The target is an OB domain-containing protein from Asteraceae.

Target sequence: MDYSLAALKLLCVQLKAARATNDSSQSSISLGPILFQRAWLQGVVISLPSTNGGTGRFLVDDGTGVVELSLSRDFLNRDWKLGAYVMVVGGCSIRQDDLPLIKVHKIVDLSGFPHREAM

Starting nanobody, numbered sequentially like the target: QVQLVETGGGLVQPGGSLRLSCTASGFSIEKYYVTWYRQAPGKQRELVAVIDSGTNEPNYTDSVRGRFTISRDNTKNMVYLQMNSLKPEDTAVYYCNVVRGGSWGQGTQVTVSS

Every structure and binding outcome here comes from computational prediction, and none has been measured.

## Variant 1

Does mutating the binder's threonine 55 to histidine improve the fit? No, predicted binding is about unchanged. This CDR2 threonine only grazes target Asn52, and histidine finds no lasting partner. Elsewhere, binder Asn59 and Trp104 gain hydrogen bonds to the target backbone and binder Val99 meets target Gly65, without evident benefit. The starting design remains the incumbent, the best so far.

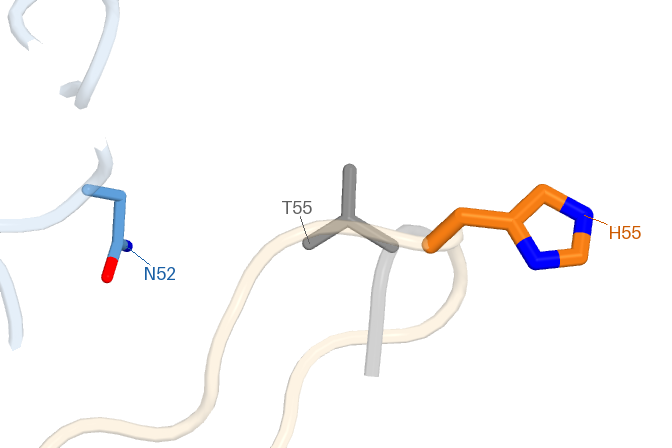
Threonine 55 (gray) to histidine (orange), with target Asn52 (blue). These views use one predicted model apiece and draw its polar contacts as dashes; some don't hold up in repeat predictions, and the text doesn't count them.

## Variant 2

Does changing asparagine 59 to tyrosine, also in CDR2, leave binding better or worse? Far worse, the prediction says. The asparagine rests against target Thr51 and Leu82, whereas the tyrosine variant cannot be placed with confidence. A large, rigid ring may not fit here.

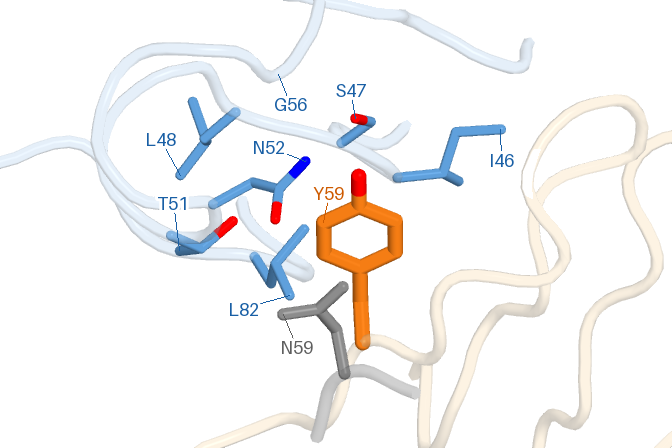
Asparagine 59 to tyrosine, among target Ile46, Ser47, Leu48, Thr51, Asn52 and Leu82.

## Variant 3

What's the verdict on tyrosine 33 to threonine, in CDR1? Unfavourable, with weaker predicted binding. The tyrosine lies against target Leu59, while threonine, probably too short, holds no steady contact. The binder shifts, losing contacts with target Val44 and Ile46, although its Val50 picks up target Leu82 and its Val99 reaches target Leu59.

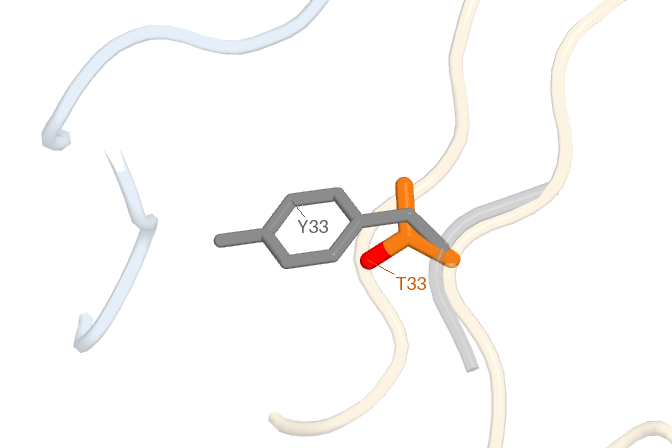
Tyrosine 33 to threonine, with the old binder overlaid on the new pose.

## Variant 4

Does aspartate 52 to asparagine raise, lower or preserve binding? It preserves it, as modelled. This CDR2 aspartate hydrogen-bonds to the target's Asn52, which the neutral amide merely brushes. Neither the bond nor the charge seems to matter much, so the incumbent stays.

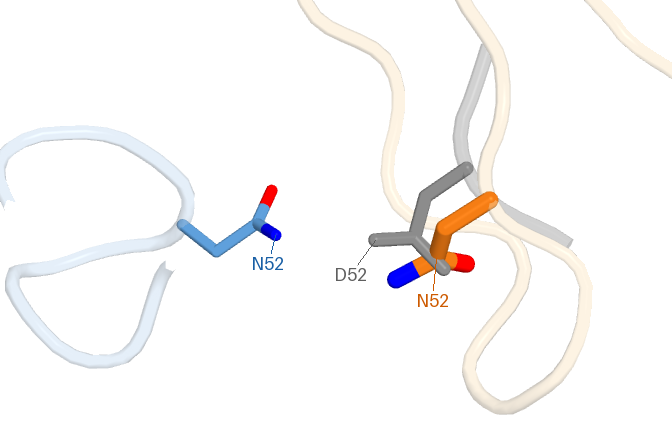
Aspartate 52 to asparagine, beside target Asn52.

## Variant 5

Is the valine 50 to phenylalanine variant a weaker or stronger partner? Much weaker, it appears from the prediction. Valine, in CDR2, makes a hydrophobic contact with target Ile46, but with phenylalanine no reliable pose emerges. Both are nonpolar, so size or shape is the likely trouble.

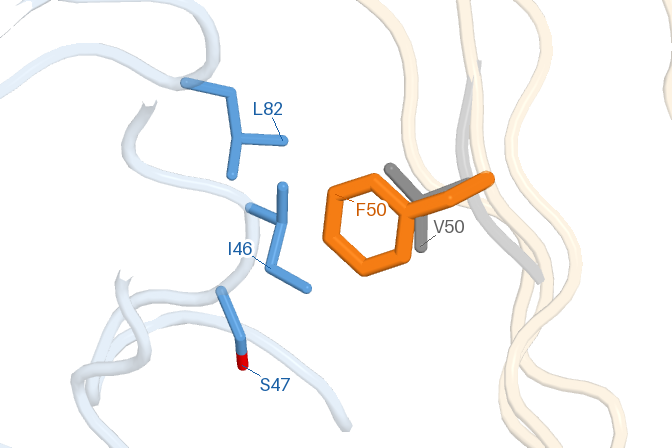
Valine 50 to phenylalanine, overlaid on the earlier pose, with target Ile46, Ser47 and Leu82.

## Variant 6

What consequence does glutamate 57 to arginine have? Essentially none for predicted binding. Both long side chains lean on target Asn52 from CDR2. Since that partner is neutral, it is plausible that either charge will do. We keep the glutamate.

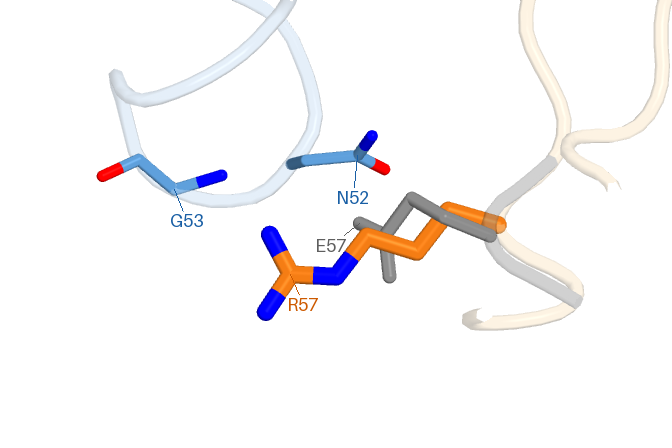
Glutamate 57 to arginine, near target Asn52 and Gly53.

## Variant 7

Does threonine 55 to serine improve complementarity? No, computed binding is much the same. Dropping the methyl group leaves no steady contact where threonine skimmed target Asn52. As with histidine, there seems little to lose here, and the incumbent stands.

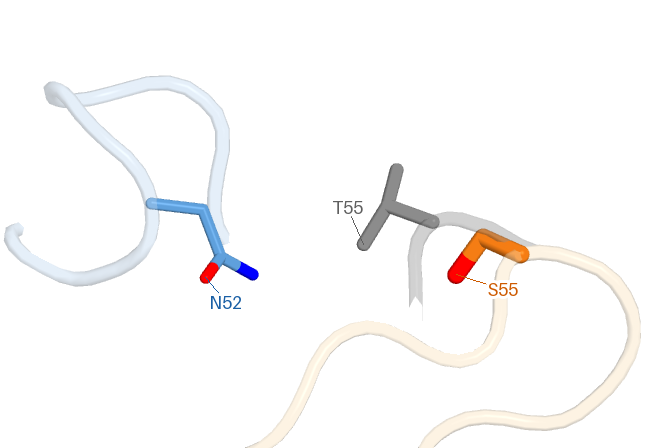
Threonine 55 to serine, with target Asn52.

## Variant 8

Are we better or worse off with arginine 100 to tyrosine, in CDR3? Worse, in predicted binding. Arginine lightly touches target Lys16 and Thr64, and tyrosine only grazes Lys16. Such faint contacts do not explain the drop.

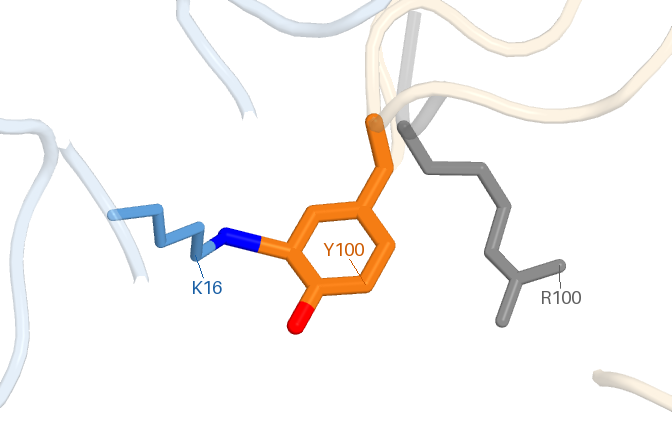
Arginine 100 to tyrosine, near target Lys16.

## Variant 9

What's the verdict on glycine 101 to aspartate? Neutral, with predicted binding about level. This CDR3 glycine skims target Thr64 and Gly65, and aspartate skims Gly63 and Thr64, while binder Tyr33 gains a contact with target Ile46. The carboxylate finds no bonding partner, and is not carried forward.

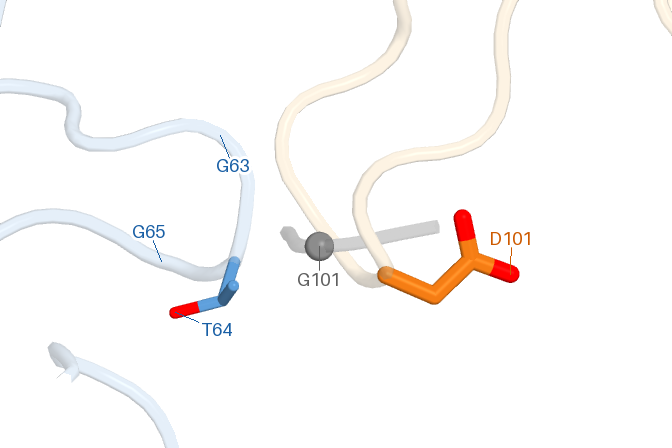
Glycine 101 to aspartate, along target Gly63, Thr64 and Gly65.

## Variant 10

Does valine 50 to lysine raise, lower or preserve binding? It lowers it sharply in the prediction. Valine's contact with target Ile46 gives way to a complex with no trustworthy pose. Burying a charge against a hydrocarbon is costly, and lysine, like phenylalanine, is larger than valine. The site seems to prefer something small and nonpolar.

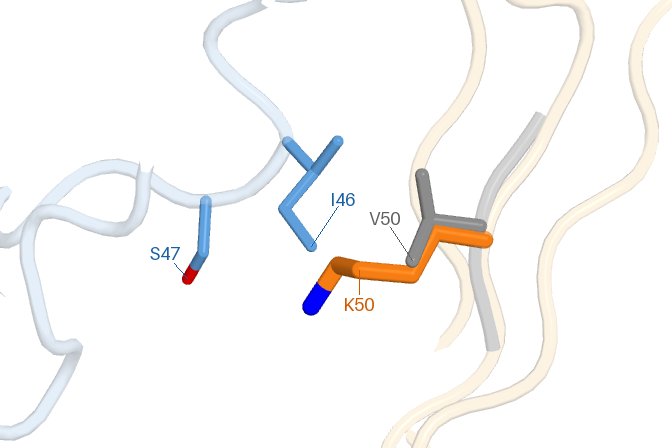
Valine 50 to lysine, beside target Ile46 and Ser47.

## Variant 11

Does asparagine 59 to histidine make a weaker or stronger partner? Weaker, according to the model. Histidine keeps the contact with target Leu82 but loses Thr51, and binder Glu57 parts from target Asn52. Taken with tyrosine, this suggests that rings sit poorly here.

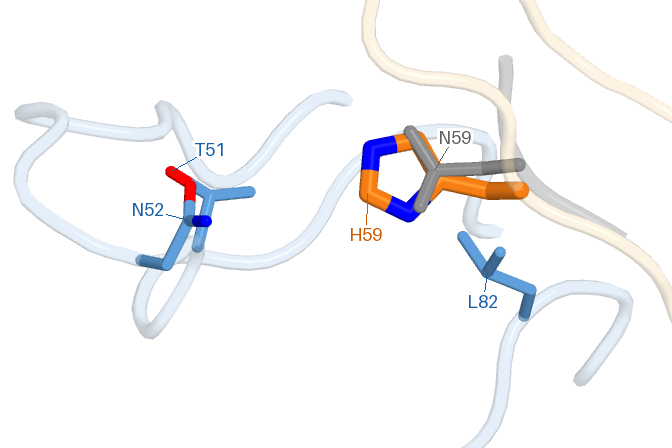
Asparagine 59 to histidine, with target Thr51, Asn52 and Leu82.

## Variant 12

What follows from arginine 100 to tryptophan? Predicted binding becomes weaker. Arginine's glancing contacts with target Lys16 and Thr64 are traded for an equally faint one with Gly65. The large ring finds nothing to settle against, though the contacts leave arginine's advantage unexplained.

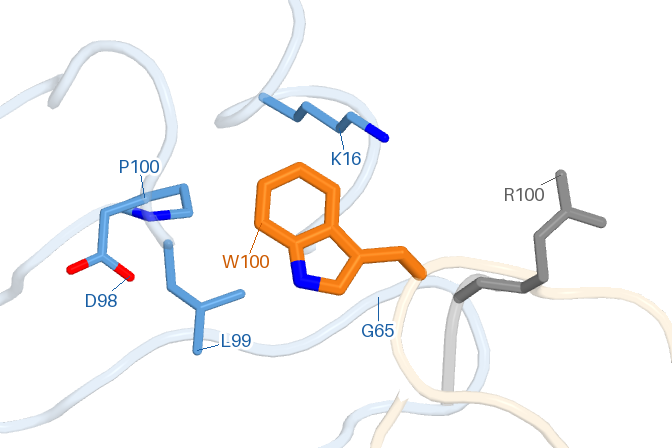
Arginine 100 to tryptophan, with target Lys16, Gly65, Asp98, Leu99 and Pro100.

## Variant 13

Does aspartate 52 to glutamate improve the interface? No, modelled binding barely moves. One carbon longer, the side chain keeps the hydrogen bond to target Asn52 and adds one to target Ser47. Bonds from this position may do little more than replace bonds to water. The starting design is still the incumbent.

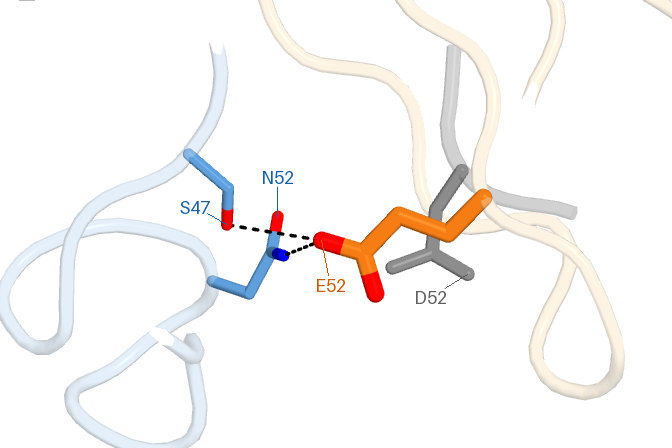
Aspartate 52 to glutamate, with target Ser47 and Asn52.

## Variant 14

Does asparagine 59 to glutamine leave binding better or worse? Better, by prediction. Asparagine lay against target Thr51 and Leu82. Glutamine keeps Leu82, settles against Ser47 and Leu48, and hydrogen-bonds to Ser47 and the Leu48 backbone. Its extra carbon probably brings the amide within reach, with a flexibility that rings lack.

Nearby, binder Val50 moves from target Ile46 to Leu82, while binder Tyr37 and Glu57 let go of target Val44 and Asn52, respectively. This variant becomes the incumbent.

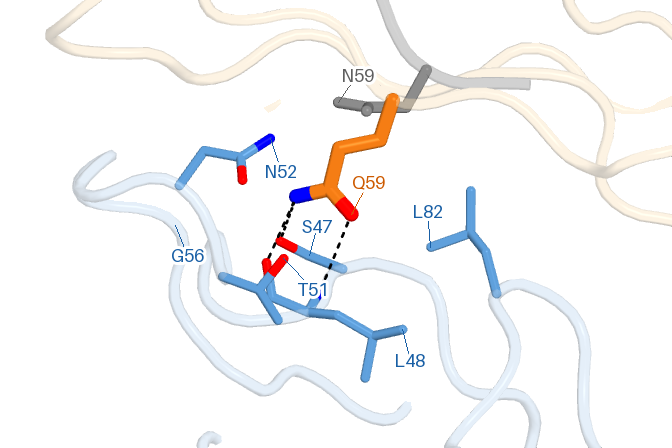
Asparagine 59 to glutamine, among target Ser47, Leu48, Thr51, Asn52, Gly56 and Leu82.

## Variant 15

With Gln59 in place, what's the verdict on tyrosine 33 to leucine? Neutral, as predicted binding holds about steady. Tyrosine rests on target Leu59, whereas leucine only brushes that residue and Ile46, and binder Val50 loses target Leu82. Leucine may retain enough hydrophobic bulk where threonine did not, though the thinner contacts hardly show it. Tyrosine stays.

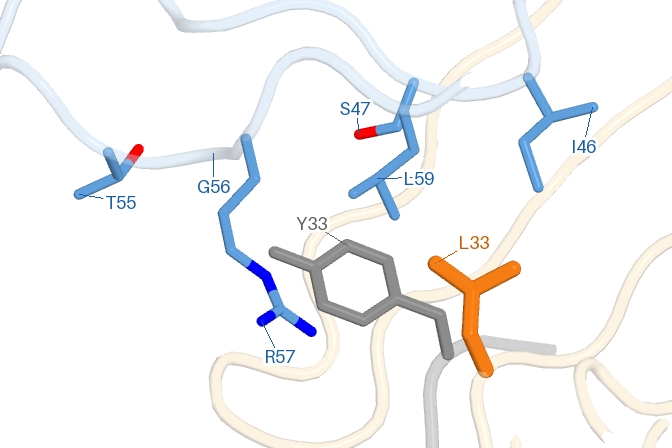
Tyrosine 33 to leucine, with target Ile46, Ser47, Arg57 and Leu59.

## Variant 16

Does glycine 102 to tyrosine, in CDR3, raise, lower or preserve binding? It raises it, in the model. Glycine scarcely meets target Gly63. Tyrosine hydrogen-bonds to target Asp61 and lies along that residue and the loop of Gly63, Thr64 and Gly65. Glycines leave their backbone exposed, which likely suits a flat ring.

The gain comes even though binder Tyr37 and Trp104 lose target Met119 and binder Val99 loses target Ile46. The new incumbent carries both Gln59 and Tyr102.

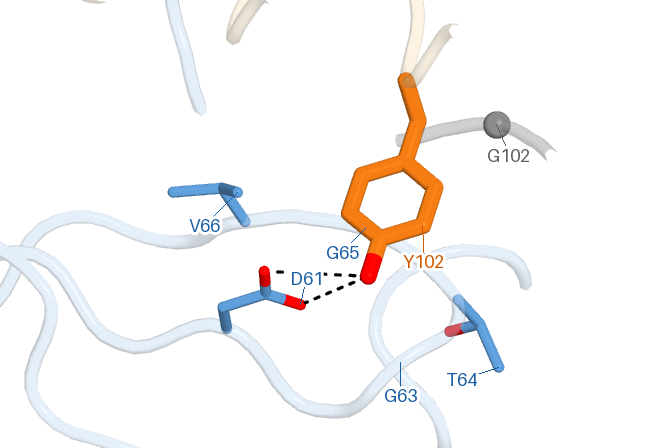
Glycine 102 to tyrosine, with target Asp61, Gly63, Thr64, Gly65 and Val66.

## Variant 17

Is the binder a weaker or stronger partner if we now change glutamine 59 to asparagine? Far weaker, the computation suggests. The shorter amide keeps target Leu82 and hydrogen-bonds to Thr51, but gives up the bonds to Ser47 and the Leu48 backbone.

The pose shifts, with binder Tyr33 losing the contacts it has in the incumbent with target Ser47 and Arg57, and binder Val50 sliding from target Leu82 back to Ile46. Glutamine's reach seems to set how the binder sits, and Tyr102 cannot stand in for it.

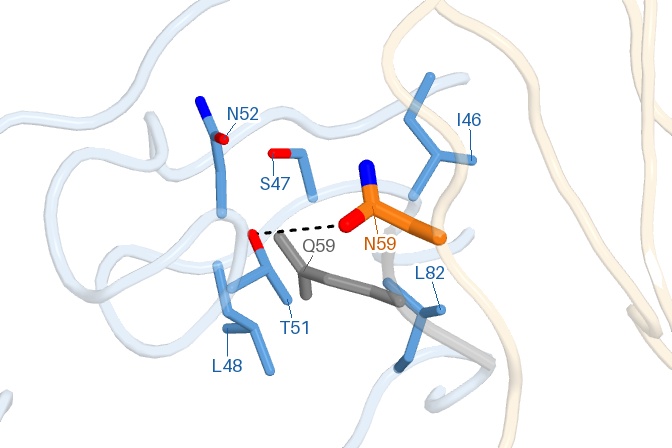
Glutamine 59 to asparagine, among target Ile46, Ser47, Leu48, Thr51, Asn52 and Leu82.

## Variant 18

What consequence does arginine 100 to glycine have? Binding is predicted to weaken. A light touch on target Lys16 becomes one on target Val66. Binder Glu57 gains a hydrogen bond to target Thr55 and binder Val99 regains target Ile46, so contacts again offer no explanation. With glycine and both aromatics falling short, arginine may contribute through its charge or by shaping CDR3.

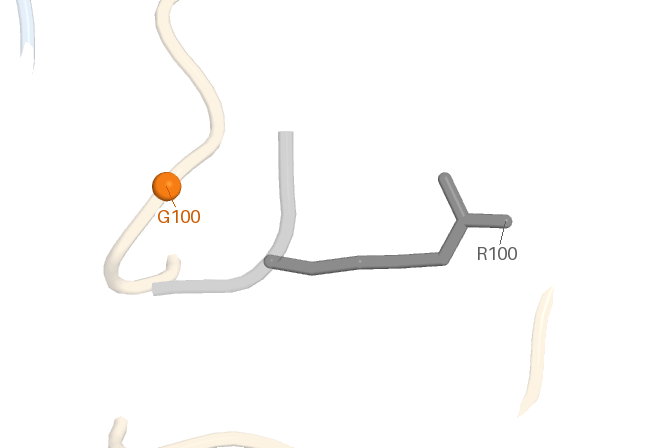
Arginine 100 to glycine in the binder.

## Variant 19

Does tyrosine 33 to glutamine improve the fit? No, predicted binding worsens greatly. In the incumbent, tyrosine lies against target Ser47, Arg57 and Leu59 and hydrogen-bonds to the Arg57 backbone. Glutamine only skims target Ile46, Ser47 and Leu59. Alongside threonine and leucine, this suggests that the position needs a sizeable hydrophobic surface.

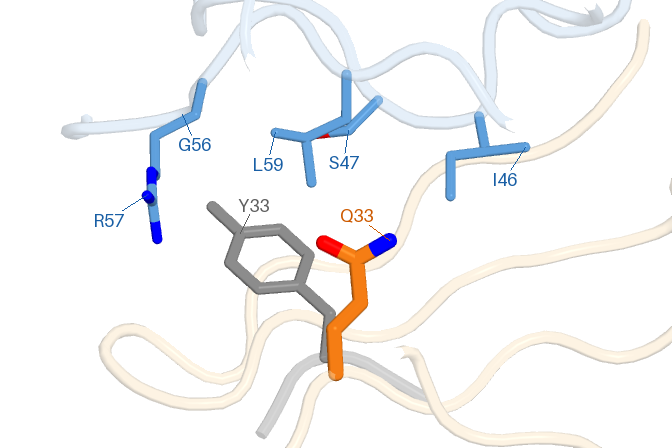
Tyrosine 33 to glutamine, with target Ile46, Ser47, Gly56, Arg57 and Leu59.

## What the target asks of a binder

The best design is variant 16, carrying asparagine 59 to glutamine and glycine 102 to tyrosine. It is predicted to bind far better than the start, with a moderately confident interface.

Final sequence: QVQLVETGGGLVQPGGSLRLSCTASGFSIEKYYVTWYRQAPGKQRELVAVIDSGTNEPQYTDSVRGRFTISRDNTKNMVYLQMNSLKPEDTAVYYCNVVRGYSWGQGTQVTVSS

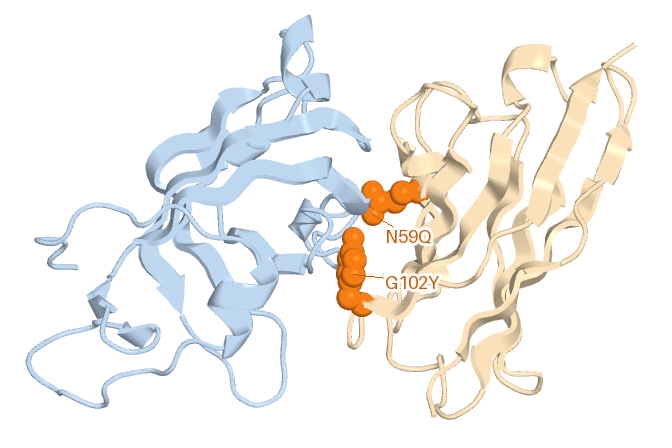
The final complex, with the target pale blue, the binder pale orange and the mutated side chains as orange spheres.

The predictions favor a flexible amide at binder position 59, long enough to bond with target Ser47 and the Leu48 backbone, and a tyrosine at 102 that covers the target's Gly63 to Gly65 loop and bonds to its Asp61. They also favor hydrophobic bulk at binder position 33, against target Leu59, and a small nonpolar side chain at 50, against target Leu82.

Positions left unmutated complete the modelled interface. Binder Thr35, Leu47 and Thr61 together cover target Ile46, Leu82 and Gly83, and binder Val99 meets target Val66 and Leu99. From the framework, Tyr37 hydrogen-bonds to target Asp61, Gln44 rests on target Glu117, and Asp62 forms a salt bridge with target Lys81.

In the binder, the predictions argue against rings or a shorter amide at 59, large or charged residues at 50, threonine or glutamine at 33, and replacing Arg100. Positions 52, 55, 57 and 101 tolerate the mutations tried but show no predicted gain, even when a hydrogen bond is added.